# Mutating a minibinder against a plant serine/threonine kinase

The target was a non-specific serine/threonine protein kinase from Mesangiospermae.

Target sequence: MQTNKEFFPTITVLHIFRQLCAGLKHMQNFDPPYAHNDVKPGNVLITHRKGQQPLALLMDFGSARPARKEIRSRAEALQIQEWAAEHCSAPFRAPELWDCPSHANIDERTDIWSLGCTLYAIMNIFVPLKIKCSS

Starting binder sequence: SEELEREIEELMELLRSLGRDVSLFAEEEDMHNKVAGLLVYAGNIADELEEMAEESESPEEKRELERLARRVRRRIRRLKEQFRRARQ

Predicted structure:
């Protein structure tokens, strides 16, 4: 597996974005629904295939867990913040995981935040993506 | 194409093999990562096959792509069920 700094045409970025959304949606279709919790450019694998558009895949599901959690106390809010500090990459971490209210419902929208940050990074700065050639 | 067919057959074998492992080792910590990753990968492949079928101008190619997508989706459903049962 190899990483490159790469600037993509807009249409290719939109294709990557659509496929990452589809991947998250597949996780949300689990029972119970799951969140990836570490969406970032470094966890995107681009596979090049002859005669096909590249396939963009989410990788590294080590932080994946059930997406939904009701926070009912300050202690619970601090616990999820501590968990997020160890499992979610800081530049892409949703605000509700940085400063969780004492009464809140955390859900799969944390992945949506991270995906938006990932898209911004891919579109606007050089970021390393992992690239796999076929075979 | 030949490359796509090989990729699909490898995916099908991975889905079958993990289904057996899930039935035996569902409570191991890294099993959740493996299942989640493979289901997302397989889902993306099935979506792509369906998109290719929608864009194909060849009726034969369209039917084959739809058949492959259905095969992948059946294995996805089976793995999800195997994992759900093993955790109950």
């Amino acid at each position: 597996m190899q990483t490159n700094k790469e600037f993509f045409p807009t249409i290719t970025v939109l294709h990557i974005f659509r496929q990452l959304c589809a991947g998250l949606k597949h996780m949300q279709n689990f029972d119970p629904p799951y969140a990836h919790n570490d969406v970032k450019p470094g966890n995107v694998l681009i596979t090049h295939r002859k005669g096909q558009q590249p396939l963009a895949l989410l990788m590294d599901f080590g932080s994946a867990r059930p997406a939904r959690k009701e926070i009912r106390s300050r202690a619970e809010a601090l616990q999820i913040q501590e968990w997020a500090a160890e499992h979610c990459s800081a530049p892409f971490r949703a605000p509700e995981l940085w400063d969780c209210p004492s009464h809140a419902n955390i859900d799969e929208r944390t992945d949506i935040w991270s995906l938006g940050c990932t898209l911004y990074a891919i579109m606007n700065i050089f970021v390393p993506l992992k690239i796999k050639c076929s075979s | 194409s030949e490359e796509l067919e090989r990729e699909i057959e490898e995916l099908m074998e991975l889905l079958r093999s993990l289904g057996r492992d899930v039935s035996l080792f569902a409570e191991e910590e890294d099993m959740h990562n493996k299942v989640a990753g493979l289901l997302v990968y397989a889902g993306n492949i099935a979506d792509e096959l369906e998109e290719m079928a929608e864009e194909s101008e060849s009726p034969e190619e369209k039917r084959e792509l739809e058949r492959l997508a259905r095969r992948v989706r059946r294995r996805i459903r089976r793995l999800k069920e195997q994992f759900r049962r093993a955790r109950q």

All structures, and all verdicts on whether a mutation strengthened, weakened or preserved binding, were computed rather than measured.

## Q82R

Q82, in the binder's fourth helix, had no steady contact with the target. With Q82R, the binder was predicted to hold the target less firmly, and the starting design remained the parent sequence. The mutant could not be placed reliably on the target, a result the contacts did not explain.

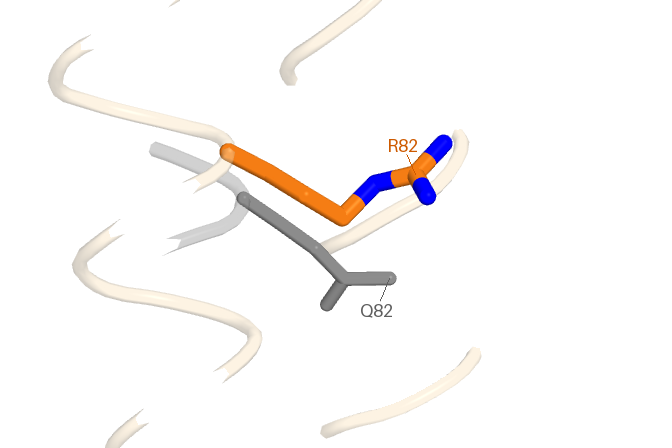
Q82R, with the old side chain gray and the new one orange; target residues, blue in these close-ups, are too distant to appear. The close-ups each come from a single predicted structure, whose polar contacts are dashed; the text goes by what most predictions agree on, which may be fewer bonds.

## E7P

E7, in the binder's first helix, formed a salt bridge with target R49. The E7P mutant was expected to bind less strongly than the parent sequence and was dropped. Its position on the target was uncertain. Proline removes the negative charge and a backbone hydrogen-bond donor, so it may have cost both the salt bridge and helix stability.

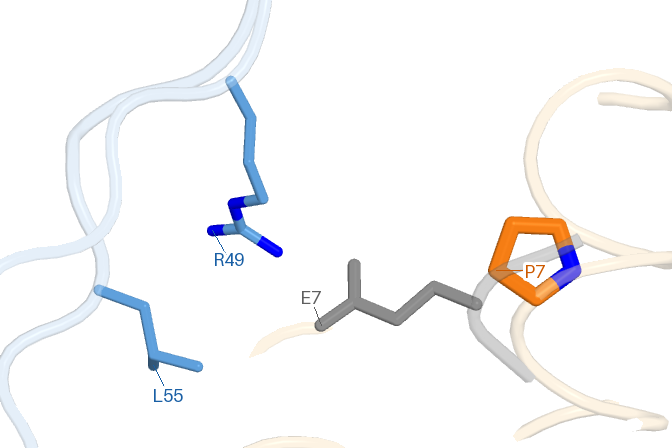
E7P, laid onto the earlier design's pose, with target R49 and L55.

## N33D/G43A/I45V

In the binder's third helix, N33 lay against target F61, the G43 backbone hydrogen-bonded to target H26, and I45 touched target L55. N33D/G43A/I45V was computed to reduce affinity and was discarded. No dependable binding arrangement emerged. A charge beside an aromatic ring, crowding at the glycine or a shorter hydrophobic side chain could each have contributed.

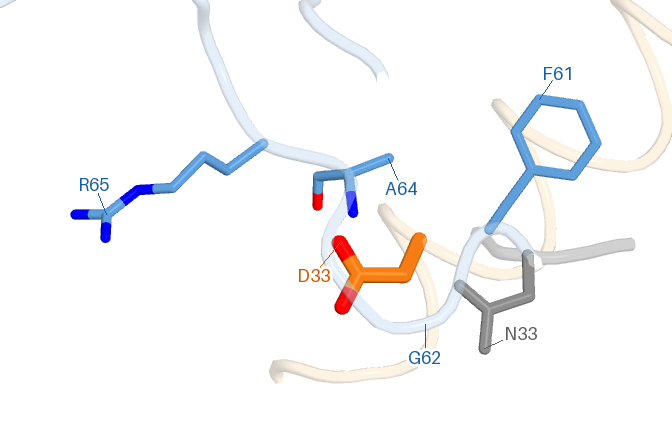
N33D with target F61, G62, A64 and R65.

## N44L/S58D/Q82R

Binder N44, in the third helix, rested on target L57, while S58 in a loop and Q82 had no steady target contacts. With N44L/S58D/Q82R, the modelled binder held the target more firmly, and this mutant became the parent sequence.

L44 packed against target A22 and H26, while D58 and R82 made no lasting contact. Binder H32 gained a hydrogen bond to the target's A64 backbone, and binder I45 lost touch with target L55. Leucine plausibly suited this largely nonpolar patch better than an amide did, although the mutations were not separated.

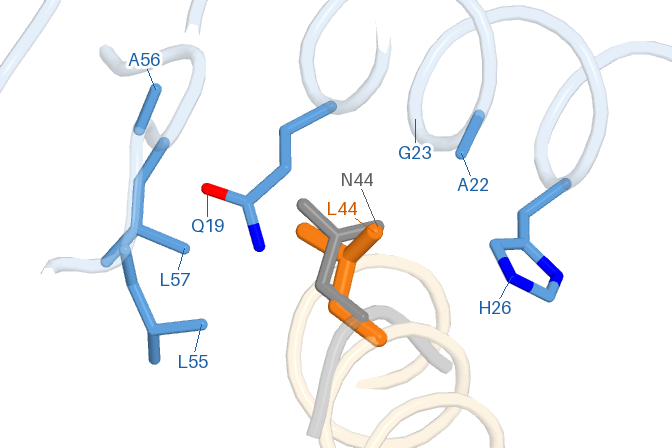
N44L among target Q19, A22, G23, H26, L55, A56 and L57.

## H32M/N33D/V40G

Binder H32 touched target Y34 and A64 and hydrogen-bonded to the A64 backbone. Binder N33 met target F61, and V40 sat against target G23, M27 and F61. The predicted binding of H32M/N33D/V40G was far weaker than that of the parent sequence, which was retained. The model found no convincing placement. Glycine probably left a hydrophobic gap and loosened the helix, but the other mutations may have shared the blame.

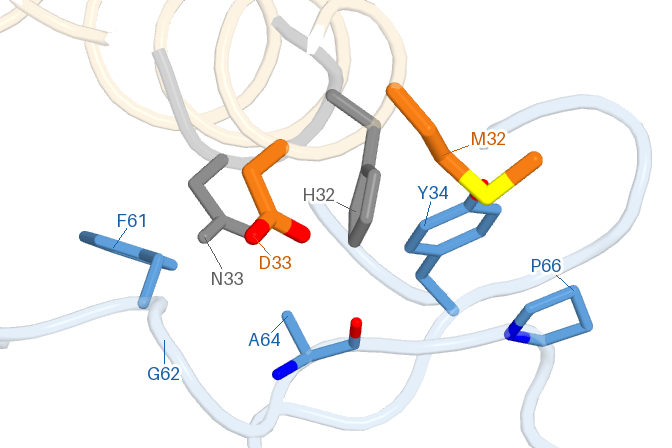
H32M and N33D, laid onto the earlier design's pose, with target Y34, F61, G62, A64 and P66.

## L39Q/F83H/R84Y

Binder L39 packed against target F30, while F83 and R84 in the fourth helix grazed target Y34 and D31, respectively. L39Q/F83H/R84Y was classed as affinity-reducing in the prediction and was set aside.

Q39 still met target F30, H83 had no steady partner, and Y84 lay against target F30 and Y34. The binder shifted, losing its H32 hydrogen bond, its A36 contact with target F30 and its E48 salt bridge to target R49. The new aromatic contacts apparently did not repay those losses.

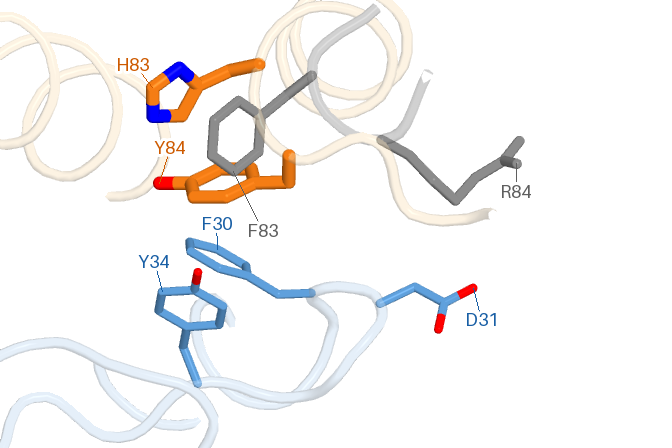
F83H and R84Y with target F30, D31 and Y34.

## E48Q

Binder E48, in the third helix, formed a salt bridge with target R49. With E48Q, the binder was expected to hold the target far less firmly, so glutamate stayed. The mutant's placement was unreliable. Because glutamine keeps nearly the same shape but lacks the charge, the result suggested that the ion pair was an important anchor.

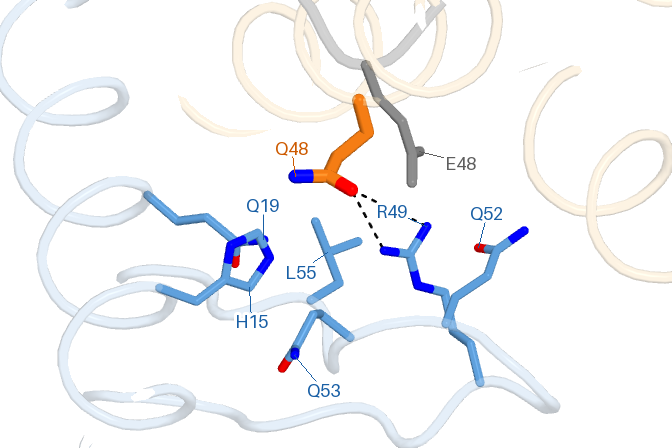
E48Q with target H15, Q19, R49, Q52, Q53 and L55.

## A36L/L39F/R87G

In the binder's third helix, A36 touched target F30 and F61, and L39 touched target F30. Near the binder's C-terminus, R87 brushed target Y34. The A36L/L39F/R87G mutant was computed to bind far more strongly than the parent sequence and replaced it.

L36 packed against target Y34 and F61, F39 stayed on target F30, and G87 made no steady contact. Binder H32 gained packing and a hydrogen bond to the backbone at target F61, although binder R20 came near the like-charged target R49. Leucine may have filled space among the aromatic rings that alanine left empty, but this mutant alone could not assign the credit.

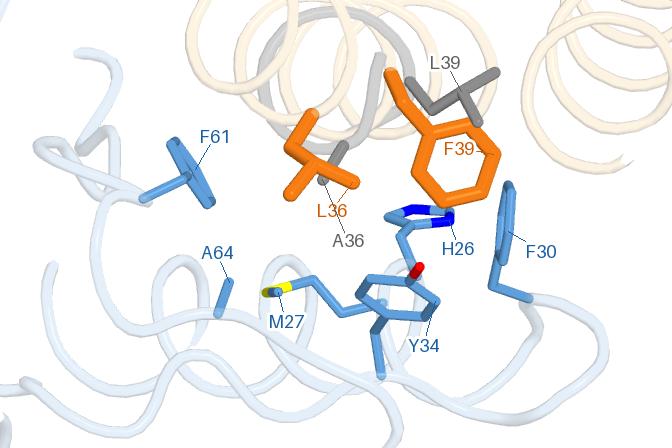
A36L and L39F with target H26, M27, F30, Y34, F61 and A64.

## L44A

Binder L44 now contacted target A22, H26 and L55. L44A was predicted to lower affinity, and leucine was kept. Alanine only skimmed target H26, L55 and L57, and binder V40 lost its contact with target G23. A methyl group was probably too small to fill this site.

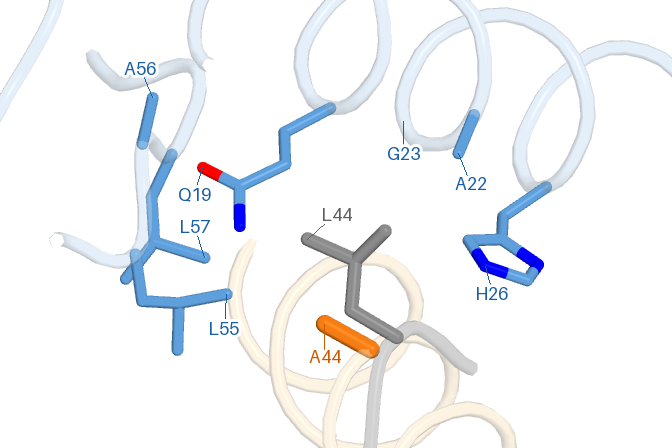
L44A among target Q19, A22, G23, H26, L55, A56 and L57.

## F39L

Binder F39 rested on target F30. With F39L, which restored the original residue, the binder was predicted to hold the target more firmly, and the mutant became the parent sequence.

Leucine kept the F30 contact. Elsewhere, binder N33 lost a hydrogen bond to the target's G62 backbone, and binder L44 and F83 lost packing on target L55 and F30, respectively. These losses did not explain the gain, though leucine may simply have fitted more easily. The earlier A36L/L39F/R87G improvement therefore probably came from A36L, R87G or both.

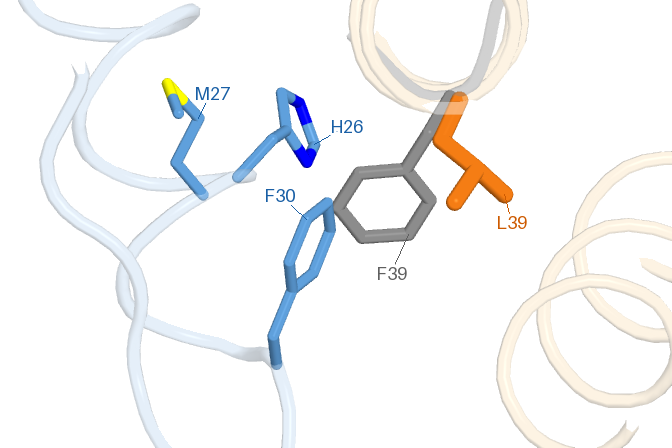
F39L with target H26, M27 and F30.

## L36T

Binder L36 nestled among target F30, Y34 and F61. In the model, the L36T mutant bound far less strongly than the parent sequence, and it was rejected.

Threonine reached target F30 and F61 but not Y34. Binder E7 regained its salt bridge with target R49, and binder R20 no longer crowded that arginine, yet these changes did not compensate. The aromatic cluster seemed to need a larger nonpolar side chain, and threonine is also a poorer helix former than leucine.

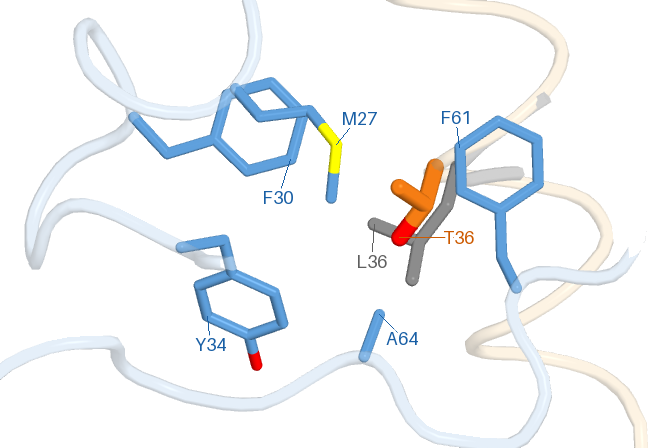
L36T with target M27, F30, Y34, F61 and A64.

## L44Y

Binder L44 lay against target A22 and H26. The computed effect of L44Y was affinity-reducing, leaving the parent sequence unchanged.

Tyrosine hydrogen-bonded to the target backbone at Q19, G23 and A56 and packed against target Q19, A22, G23, L55 and L57, but gave up H26. The richer contacts may have come at the price of crowding and burial of a polar hydroxyl. Together with the asparagine and alanine results, this pointed to a site suited to a medium-sized hydrophobic residue.

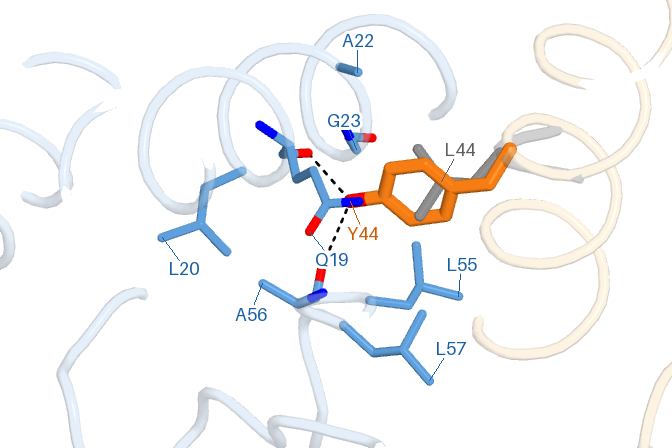
L44Y among target Q19, L20, A22, G23, L55, A56 and L57.

## L36T/K80A/F83W

Binder L36 contacted target F30, Y34 and F61. In the binder's fourth helix, K80 hydrogen-bonded to the target's N29 backbone and lay along target F30, while F83 met target Y34. With L36T/K80A/F83W, the modelled hold on the target was far less firm, and the mutant was abandoned.

The binder shifted, T36 again missed target Y34, and neither A80 nor W83 made steady contact. Since L36T alone had caused a large predicted loss, little could be concluded about the other mutations.

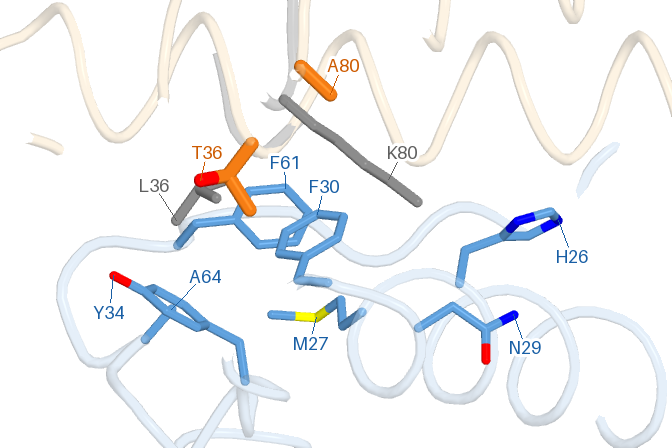
L36T and K80A with target H26, M27, N29, F30, Y34, F61 and A64.

## K80Y

Binder K80 touched target F30 and hydrogen-bonded to the target's N29 backbone. The K80Y mutant was expected to bind about as strongly as the parent sequence and was not adopted. Tyrosine packed against target F30 and D31 and hydrogen-bonded to the D31 backbone, while binder L36 lost its F30 contact. One set of interactions apparently substituted for another.

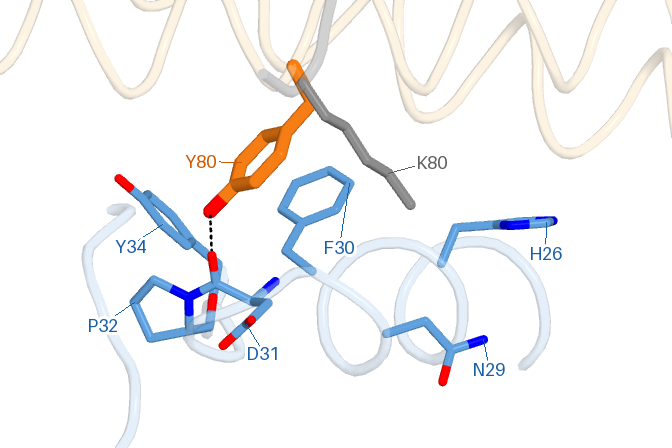
K80Y with target H26, N29, F30, D31, P32 and Y34.

## R20S/R73S/F83Y

R20, in a binder loop, sat near the like-charged target R49. Binder R73 just reached target H26, and binder F83 rested on target Y34. R20S/R73S/F83Y was predicted to be roughly affinity-neutral, so the parent sequence stood.

Neither serine had a steady target contact, Y83 only grazed target Y34, and binder N33 stopped packing on target F61. Relief of charge repulsion may have been offset by lost packing, or none of these interactions mattered much.

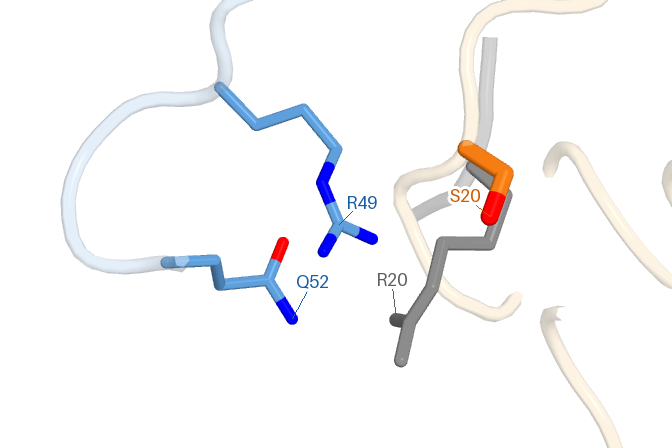
R20S with target R49 and Q52.

## R84W

Binder R84 made only glancing contact with target D31. With R84W, the binder was computed to hold the target about as firmly, and arginine was retained. Tryptophan lay against target F30 and Y34, as tyrosine had in L39Q/F83H/R84Y. Extra aromatic packing at this edge of the interface seemed to add little.

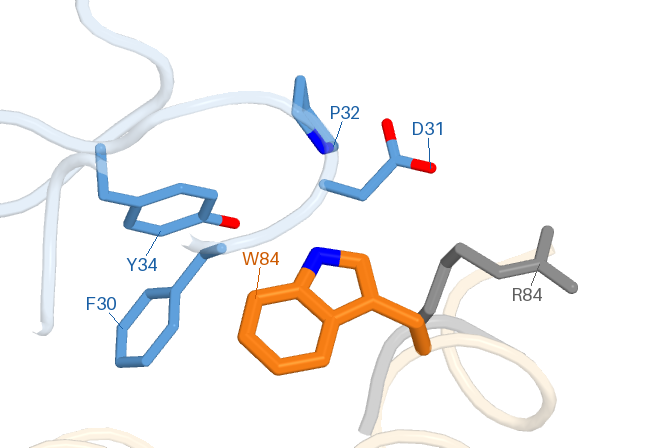
R84W with target F30, D31, P32 and Y34.

## R20N/G37P/L39F

Binder R20 lay close to target R49, while G37 and L39 in the third helix brushed target F61 and packed on target F30, respectively. Predicted binding for R20N/G37P/L39F fell far below that of the parent sequence, which was kept.

N20 had no steady contact, P37 met target F61, and F39 remained on target F30. Binder E7 regained its salt bridge, but binder N33 lost both its packing and its hydrogen bond at target F61. Proline may have distorted the main binding helix, although it was not tested alone and phenylalanine at 39 had already proved less favorable than leucine.

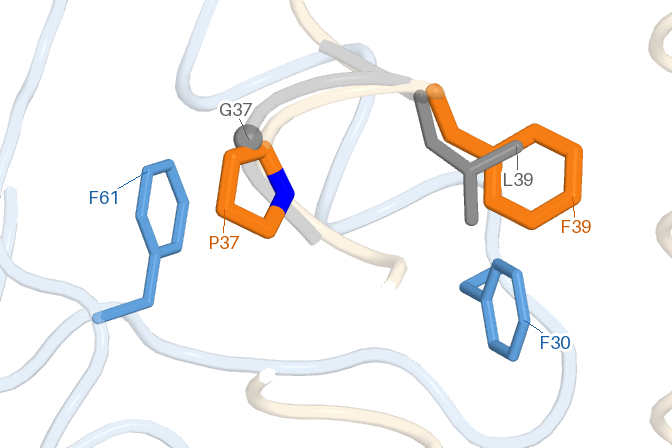
G37P and L39F with target F30 and F61.

## D21E/H32R/N33S

D21, in a binder loop, formed a salt bridge with target K132. Binder H32 hydrogen-bonded to the target backbone at F61 and A64, and binder N33 both packed against target F61 and bonded to its backbone. D21E/H32R/N33S was rated about affinity-neutral in the model and was not carried forward.

E21 only brushed target K132, R32 kept just the A64 hydrogen bond, and S33 lightly touched target F61 and G62. The weakened contacts were apparently not essential.

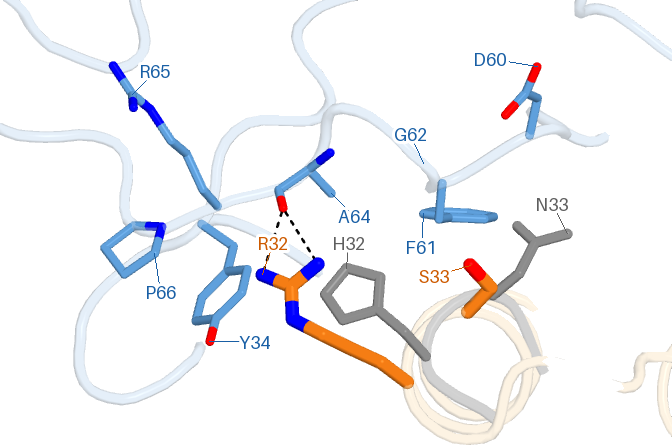
H32R and N33S with target Y34, D60, F61, G62, A64, R65 and P66.

## What the target wants from a binder

The best design carried A36L/N44L/S58D/Q82R/R87G. It had a confidently modelled interface and was predicted to bind far more strongly than the starting design.

Final binder sequence: SEELEREIEELMELLRSLGRDVSLFAEEEDMHNKVLGLLVYAGLIADELEEMAEESEDPEEKRELERLARRVRRRIRRLKERFRRAGQ

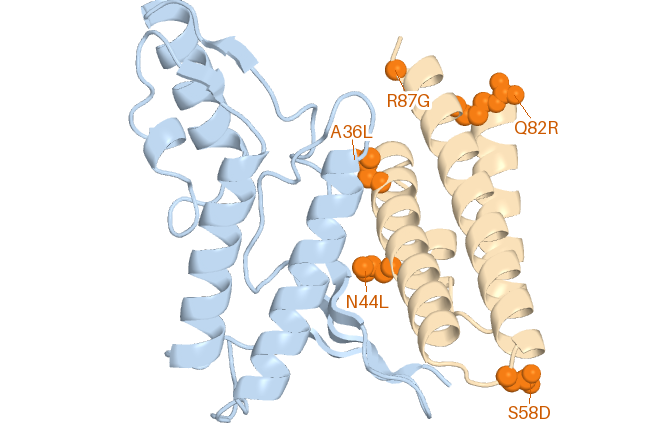
The final complex, with the target pale blue, the binder pale orange and side chains that differ from the start as orange spheres.

The predictions favored an interface carried by the binder's third helix, with medium-sized aliphatic side chains along one face. These were leucine at 36 among target F30, Y34 and F61, leucine at 39 on target F30, and leucine at 44 against target A22 and H26. Binder V40 added packing on target G23, M27 and F61, and binder Y41 on target L55 and L57, though neither was tested alone.

They also favored a negative charge at binder position 48, facing target R49. Binder E51 paired with target R18, and binder D47 and the G43 backbone hydrogen-bonded to target H26, but their individual worth was not established. Binder positions 20, 21, 32, 33, 73, 80, 83 and 84 accepted some substitutions with little predicted change.

The predictions argued against threonine at 36, phenylalanine at 39, alanine or tyrosine at 44, a neutral amide at 48 and proline within the helices. Glycine at 40 and aspartate at 33 were suspect, but appeared only in combinations. Overall, the predictions favored side chains that matched the size and polarity of their site over those that merely touched more of the target.